Interviewer: The starting design is a nanobody, numbered sequentially along its chain: QVQLVESGGGLVQPGGSLRLSCAASGSISSYGIIGWYRQAPGKQRELVAHITRRGRTGYADSVKGRFTISRDNAKNTVYLQMNSLKPEDTAVYYCNEVVALFDGDFIIFRPLNGSWGQGTQVTVSS

Its target is a helix-turn-helix domain-containing protein from Actinomycetes: MITSSLTHEELLRLPAIVDLSTAARALGVGRTKAYELAKQDLFPCSVLRIGTSYRVRTADLLRLVGIERHGADQEDPSDRTGG

Folding the sequences together gives this model.
């Protein structure tokens, strides 16, 4: 499992498509190293080339870091009492 | 969740060939890097070959020149063609998704998760 540089909440708030720099932060990889991986076709998930930029689907990032987006039972509607 | 299933193993004489298949239950195009590992009795699992989404390949020194990994996205399958087989190639072979990471200045590969399939046994008789 890959350890993210973003918090769980930050990962869940990402747009559906993000740039490579944001994807790198989500995967805990330095920006320079992320670009090197992408150029060598070693980035952990699919990288879309759109114009002059690399784009990454947030869903692929969440799968890689082991986060599920289930909306059906988000938790009891009580505020953050936890237990 | 997409699962990878290994097949194609068997018993073969030294110098023989086998082709292993790694079939994905979902779309393999959503995978990044697929690796073939092997584990001989009493040894740790080792990565022997990998293939990237665009088809770039890499091999362990012990199999370079003898093994060829390939990817057929239309069939959702990654293959490992094993030629010139030797007794030391005897192992259970597994495929898994891997991620490329930096360890200092070196790129290393780690399995994405700790879950492994049943594998496929390759036995090279001596």
């Amino acid at each position: 499992m890959i350890t993210s540089s973003l918090t769980h909440e930050e990962l869940l708030r990402l747009p559906a498509i993000v740039d490579l720099s944001t994807a790198a932060r989500a995967l805990g990889v330095g920006r320079t190293k992320a670009y090197e991986l992408a150029k060598q076709d070693l980035f952990p998930c699919s990288v879309l080339r759109i114009g002059t930029s690399y784009r990454v689907r947030t869903a692929d990032l969440l799968r890689l870091v082991g986060i599920e987006r289930h909306g059906a039972d988000q938790e009891d509607p009580s505020d953050r009492t936890g237990g | 969740q997409v699962q990878l299933v290994e097949s194609g193993g068997g018993l073969v004489q030294p110098g023989g060939s086998l082709r292993l298949s790694c079939a994905a239950s979902g779309s393999i195009s959503s995978y990044g890097i697929i690796g073939w590992y092997r584990q001989a009795p009493g040894k740790q699992r080792e990565l022997v070959a990998h293939i990237t989404r665009r088809g770039r390949t890499g091999y362990a020194d012990s199999v370079k020149g003898r093994f060829t990994i390939s990817r057929d996205n239309a069939k959702n399958t990654v293959y490992l063609q094993m030629n010139s087989l030797k007794p030391e190639d005897t192992a259970v072979y597994y495929c898994n998704e891997v991620v490329a990471l930096f360890d200092g200045d070196f790129i290393i590969f780690r399995p994405l998760n700790g879950s492994w399939g049943q594998g496929t046994q390759v036995t090279v008789s001596s």

How does the nanobody sit?

Designer: It has no reliable placement on the target. Every structure and outcome here comes from prediction, with no binding measured. Each candidate is compared with the parent, the best design so far.

Interviewer: What happens with Y31W in CDR1 and V99I in CDR3?

Designer: Predicted affinity increases, and this becomes the parent. The nanobody now settles, with Ile99 against the target's Ile2 and Pro44, while Trp31 finds no consistent partner. A larger aliphatic side chain plausibly suits that nonpolar patch, but neither substitution is tested alone.

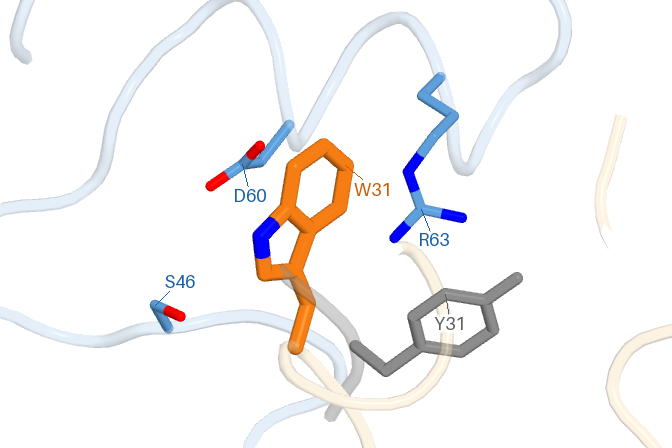
Y31W near the target's Ser46, Asp60 and Arg63, with the old side chain gray, the new one orange and target residues blue. Dashes in these pictures mark polar contacts in a single prediction; a bond that most other predictions lack is treated as absent in the text.

Interviewer: And R53K with R56F, in CDR2?

Designer: Computed binding goes down sharply. The parent's Arg53 rests on the target's Ser46, and Arg56 on its Gln40. With both replaced, the placement becomes uncertain, and either could be responsible.

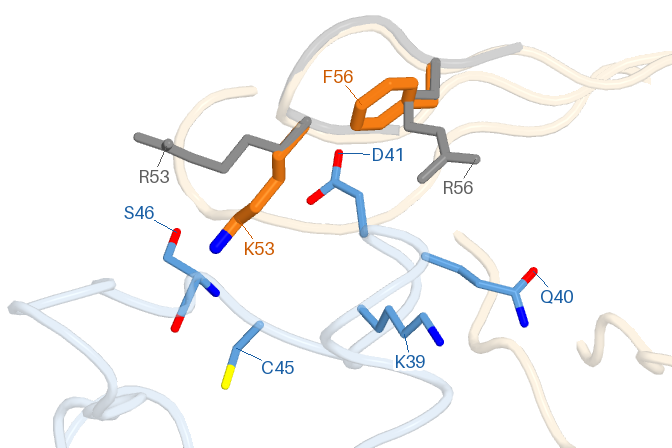
R53K and R56F laid onto the parent's pose, near the target's Gln40, Asp41 and Ser46.

Interviewer: What about I107N in CDR3?

Designer: It is predicted to destabilize the complex. Ile107 lies against the target's Leu42, and with asparagine no dependable pose remains. A polar amide is probably a poor partner for that leucine.

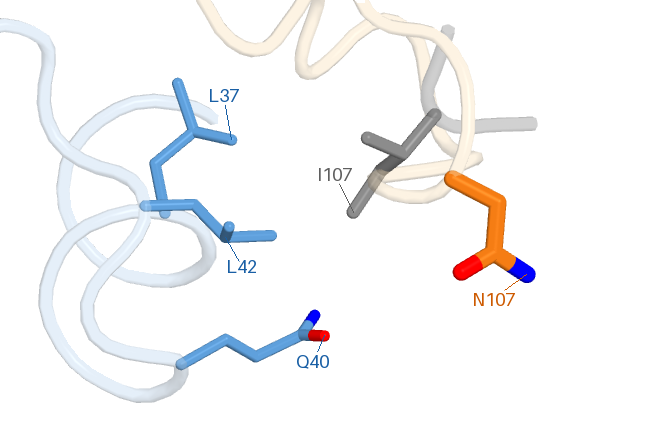
I107N laid onto the parent's pose, beside the target's Leu37, Gln40 and Leu42.

Interviewer: Suppose that loop takes A100V and I107H.

Designer: Predicted affinity decreases. Both original residues touch the target's Leu42, and this candidate has no settled position. Valine adds bulk and histidine adds polarity, either of which might disturb the fit.

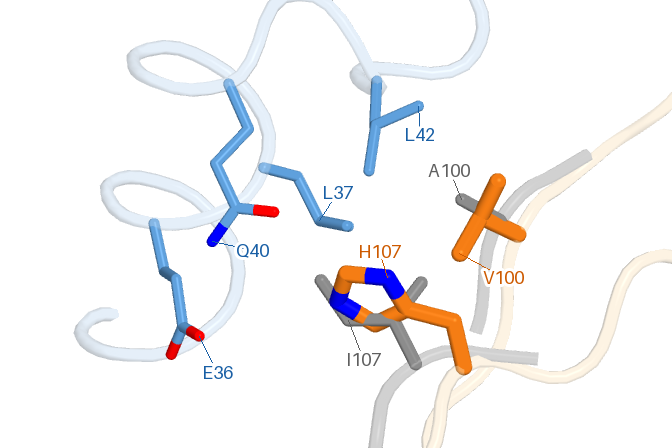
A100V and I107H near the target's Glu36, Leu37, Gln40 and Leu42.

Interviewer: How does G55A in CDR2 fare?

Designer: Computed binding is essentially unchanged, so the parent stays. Glycine and alanine both just graze the target's Asp41, and the added methyl seems to have little to do.

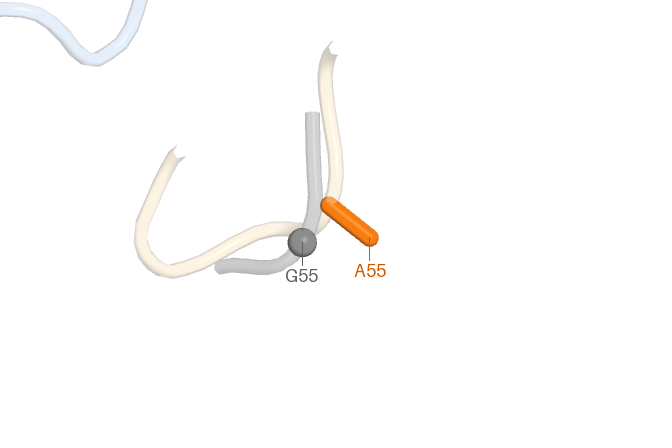
G55A, with no target residue close enough to be drawn.

Interviewer: What about R54S in CDR2 with I107T?

Designer: The pair is predicted to destabilize the complex severely. Arg54 lies against the target's Asp41 and makes a backbone hydrogen bond to it, while Ile107 covers Leu42. With two smaller, polar replacements the pose is no longer well defined, perhaps because both contacts suffer.

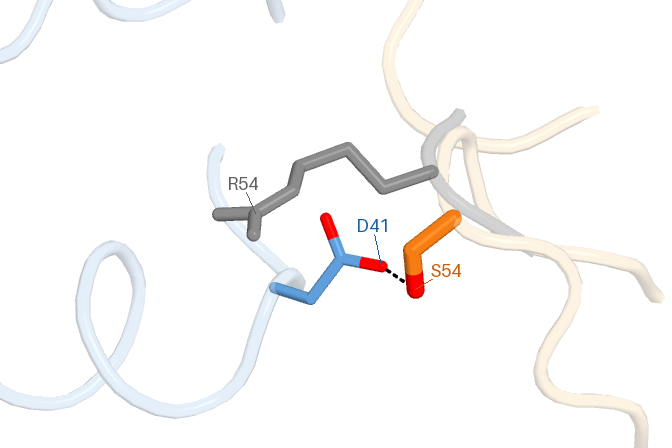
R54S beside the target's Asp41.

Interviewer: And I33P, in CDR1?

Designer: Predicted affinity increases greatly, giving a new parent. Proline touches the target's Leu42 as isoleucine did, but the pose shifts. The binder's Ser30 and Gly32 gain backbone-to-backbone hydrogen bonds with the target's Ser46 and Pro44, respectively. Ser30 also hydrogen-bonds to Asp60, while Arg56 leaves the target's Gln40. Proline restricts backbone rotation, so it may hold CDR1 in a shape suited to this pairing.

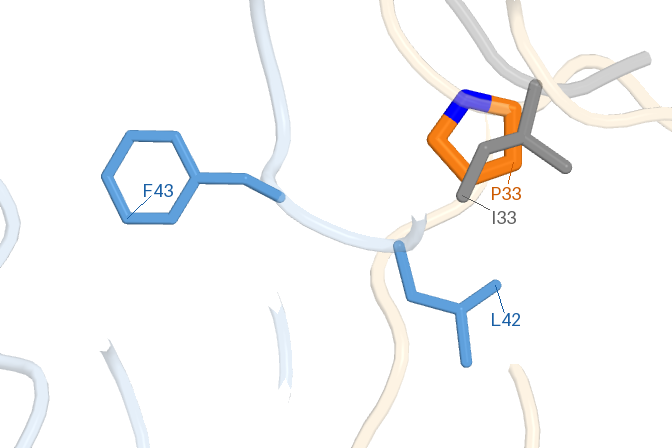
I33P beside the target's Leu42 and Phe43.

Interviewer: What does I99L do?

Designer: Predicted affinity holds about level, and Ile99 stays. Leucine meets the same target residues, Ile2 and Pro44, so that patch appears to accept either branching pattern at this size.

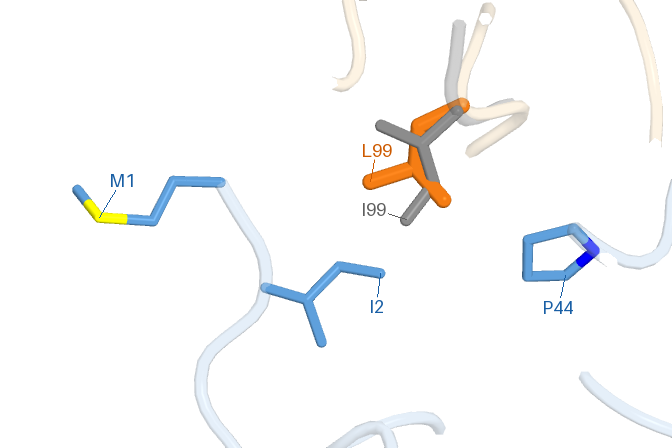
I99L near the target's Met1, Ile2 and Pro44.

Interviewer: And A100Q?

Designer: Computed binding goes down steeply. Ala100 sits against the target's Leu42, and glutamine leaves the nanobody without a clear placement. Together with the earlier valine candidate, this suggests there is little room here.

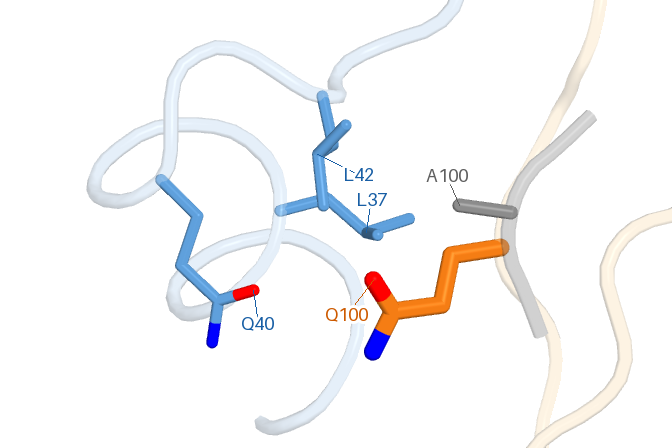
A100Q near the target's Leu37, Gln40 and Leu42.

Interviewer: What comes of S30N with R53N?

Designer: They are predicted to stabilize the complex, and both carry forward. Asn30 keeps the backbone bond to the target's Ser46 and rests against Asp60, where serine made a hydrogen bond. Asn53 touches Ser46, as arginine did. These contacts don't explain the gain, and neither substitution can claim it alone.

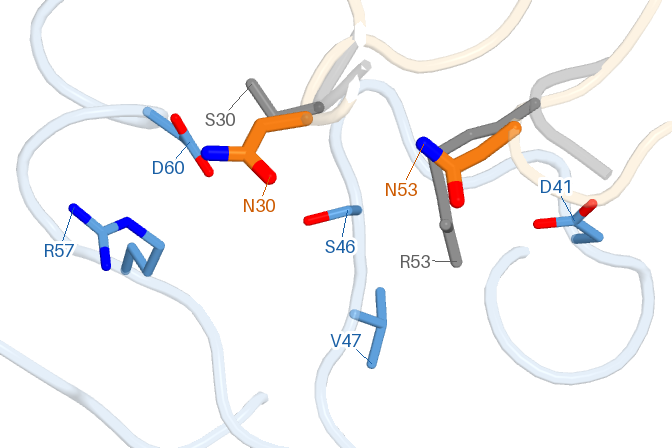
S30N and R53N near the target's Ser46, Arg57 and Asp60.

Interviewer: Then N30D?

Designer: Predicted affinity decreases. Aspartate keeps the bond to Ser46 and adds a salt bridge with the target's Arg57, but it also puts negative charge beside Asp60. That repulsion probably outweighs the new attraction, a cost that neutral serine and asparagine avoid.

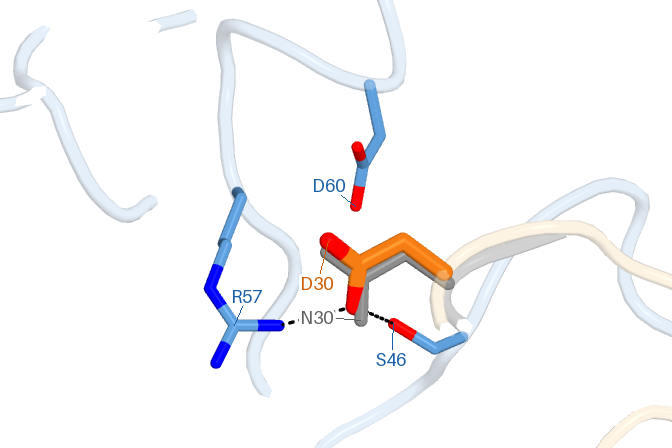
N30D among the target's Ser46, Arg57 and Asp60.

Interviewer: How about G32L with I107L?

Designer: Computed binding goes down a long way. The pose shifts, and Leu32 leans on the target's Pro44 without glycine's backbone bond. Asn30 loses Ser46 and Asp60, Pro33 loses Leu42, and Leu107 only brushes Leu37, Gln40 and Leu42. Trp31 picks up the target's Cys45 and Ser46, and Arg54 its Arg49, evidently without compensating. A side chain at 32 may disrupt the backbone pairing, though I107L could contribute too.

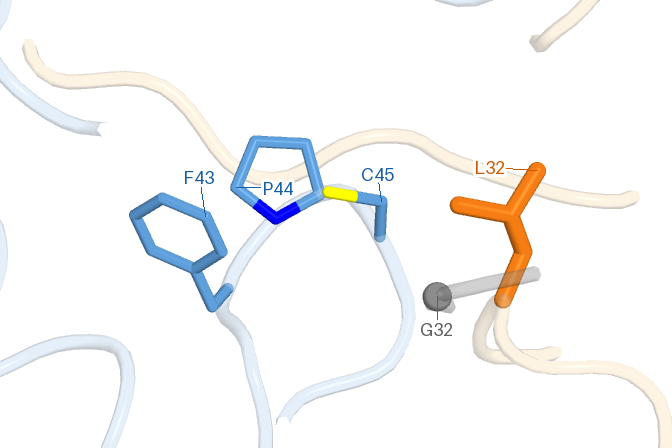
G32L beside the target's Phe43, Pro44 and Cys45.

Interviewer: What happens with R54V?

Designer: It is predicted to destabilize the complex greatly. Valine still touches the target's Asp41, but arginine's hydrogen bonds to Asp41 and the Val47 backbone disappear. The binder's Asn30 and Arg56 gain contacts with Ser46 and Asp41, respectively, yet arginine's reach and hydrogen bonding seem to matter more.

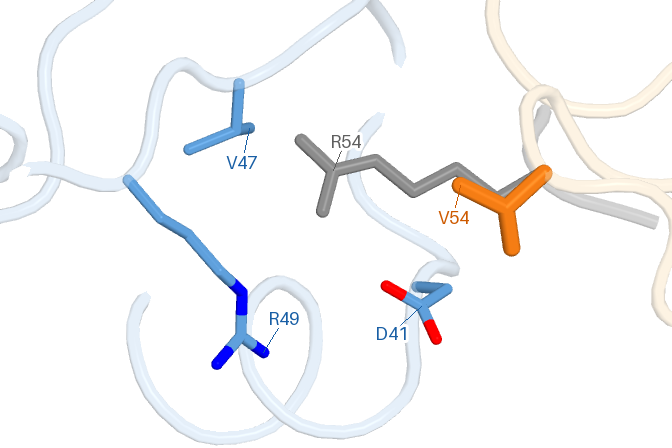
R54V near the target's Asp41, Val47 and Arg49.

Interviewer: And S29A in CDR1?

Designer: Computed binding hardly moves, and the parent is kept. Either residue only skims the target's Ser46, so the hydroxyl appears dispensable.

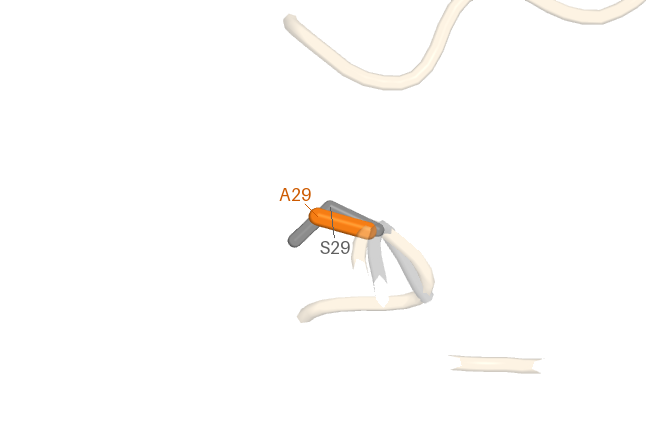
S29A, with no target residue near enough to be drawn.

Interviewer: What about T52Y in CDR2 with I99W?

Designer: Predicted affinity decreases sharply. Thr52 touches and hydrogen-bonds to the target's Asp41, while Ile99 fits against Ile2 and Pro44. With the two aromatics, no trustworthy pose emerges. Crowding at either site is plausible.

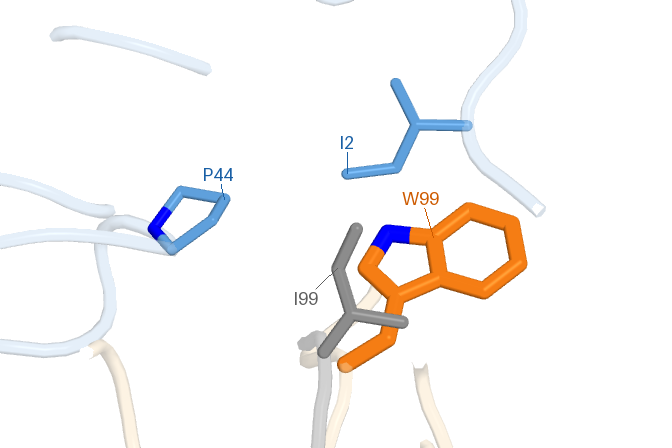
I99W laid onto the parent's pose, beside the target's Ile2 and Pro44.

Interviewer: And P33F with G55Y?

Designer: Computed binding goes down heavily. In the parent, Pro33 meets the target's Leu42 and Gly55 grazes Asp41, but this candidate has no definite position. Losing proline's constraint is a likely cause, although tyrosine may also be too large where alanine is tolerated.

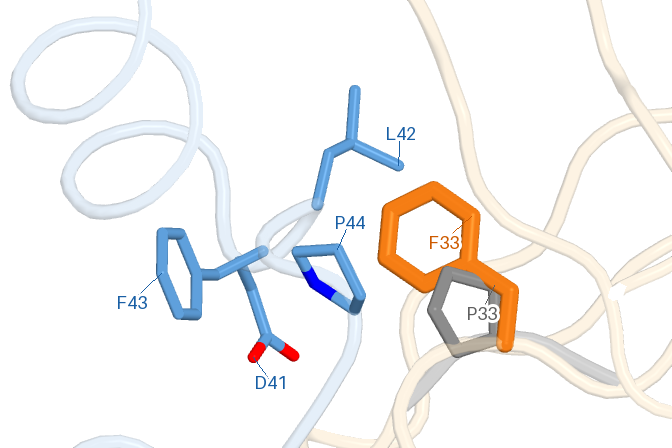
P33F laid onto the parent's pose, near the target's Asp41, Leu42, Phe43 and Pro44.

Interviewer: What about W31F with F109Y in CDR3?

Designer: A large destabilization of the complex is predicted. Trp31 lies against the target's Arg63 in this parent, and phenylalanine does too, with a smaller ring. Tyr109 keeps little of Phe109's contact with Leu42. Either the reduced ring surface or the added hydroxyl could be to blame.

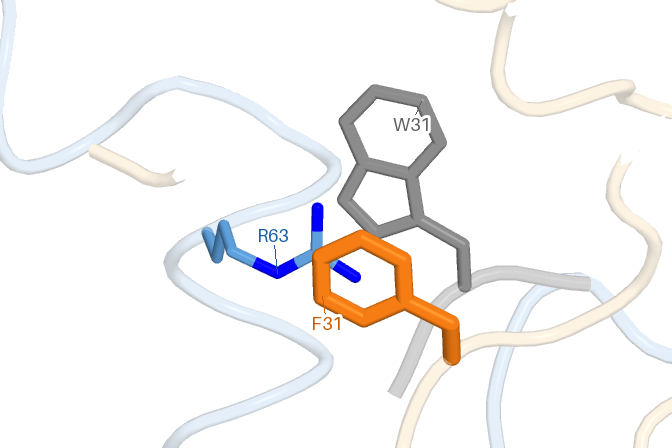
W31F beside the target's Arg63.

Interviewer: Which design is best overall?

Designer: The one carrying S30N, Y31W, I33P, R53N and V99I: QVQLVESGGGLVQPGGSLRLSCAASGSISNWGPIGWYRQAPGKQRELVAHITNRGRTGYADSVKGRFTISRDNAKNTVYLQMNSLKPEDTAVYYCNEVIALFDGDFIIFRPLNGSWGQGTQVTVSS

Its predicted affinity is far above the start's, and its interface is modelled with confidence.

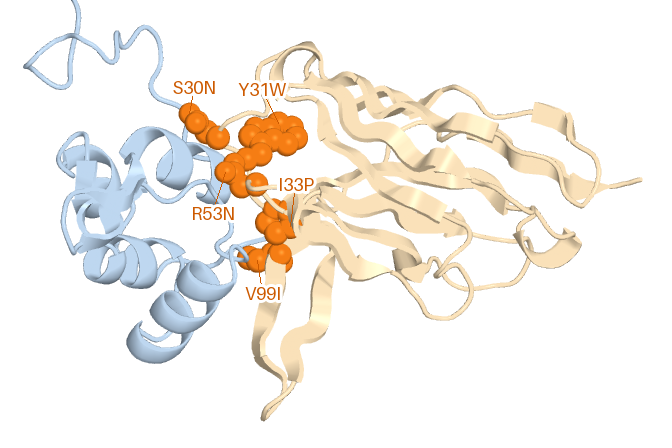
The final complex, with the target pale blue, the binder pale orange and side chains that differ from the start as orange spheres.

Interviewer: So what does this target want from a binder?

Designer: The predictions favor nonpolar cover for its Leu42, supplied by the binder's Pro33, a small Ala100, Ile107 and Phe109. They also favor CDR1 backbone pairing with the target's Pro44 and Ser46, with glycine at 32, proline at 33 and a neutral residue at 30. In CDR2, Thr52 and Arg54 hydrogen-bond to the target's Asp41, and Arg54 also reaches the Val47 backbone. Position 99 suits isoleucine or leucine against Ile2 and Pro44.

The binder's Trp31 and a salt bridge from Glu97 engage the target's Arg63. Phe102 lies along the helix bearing Lys33, Glu36 and Leu37, and Leu112 meets Ile2, though positions 97, 102 and 112 are untested.

The predictions argue against polar side chains facing Leu42, negative charge beside Asp60 and shortening Arg54. Less certainly, since those substitutions come in pairs, they discourage bulk at binder positions 32, 33, 52 and 99.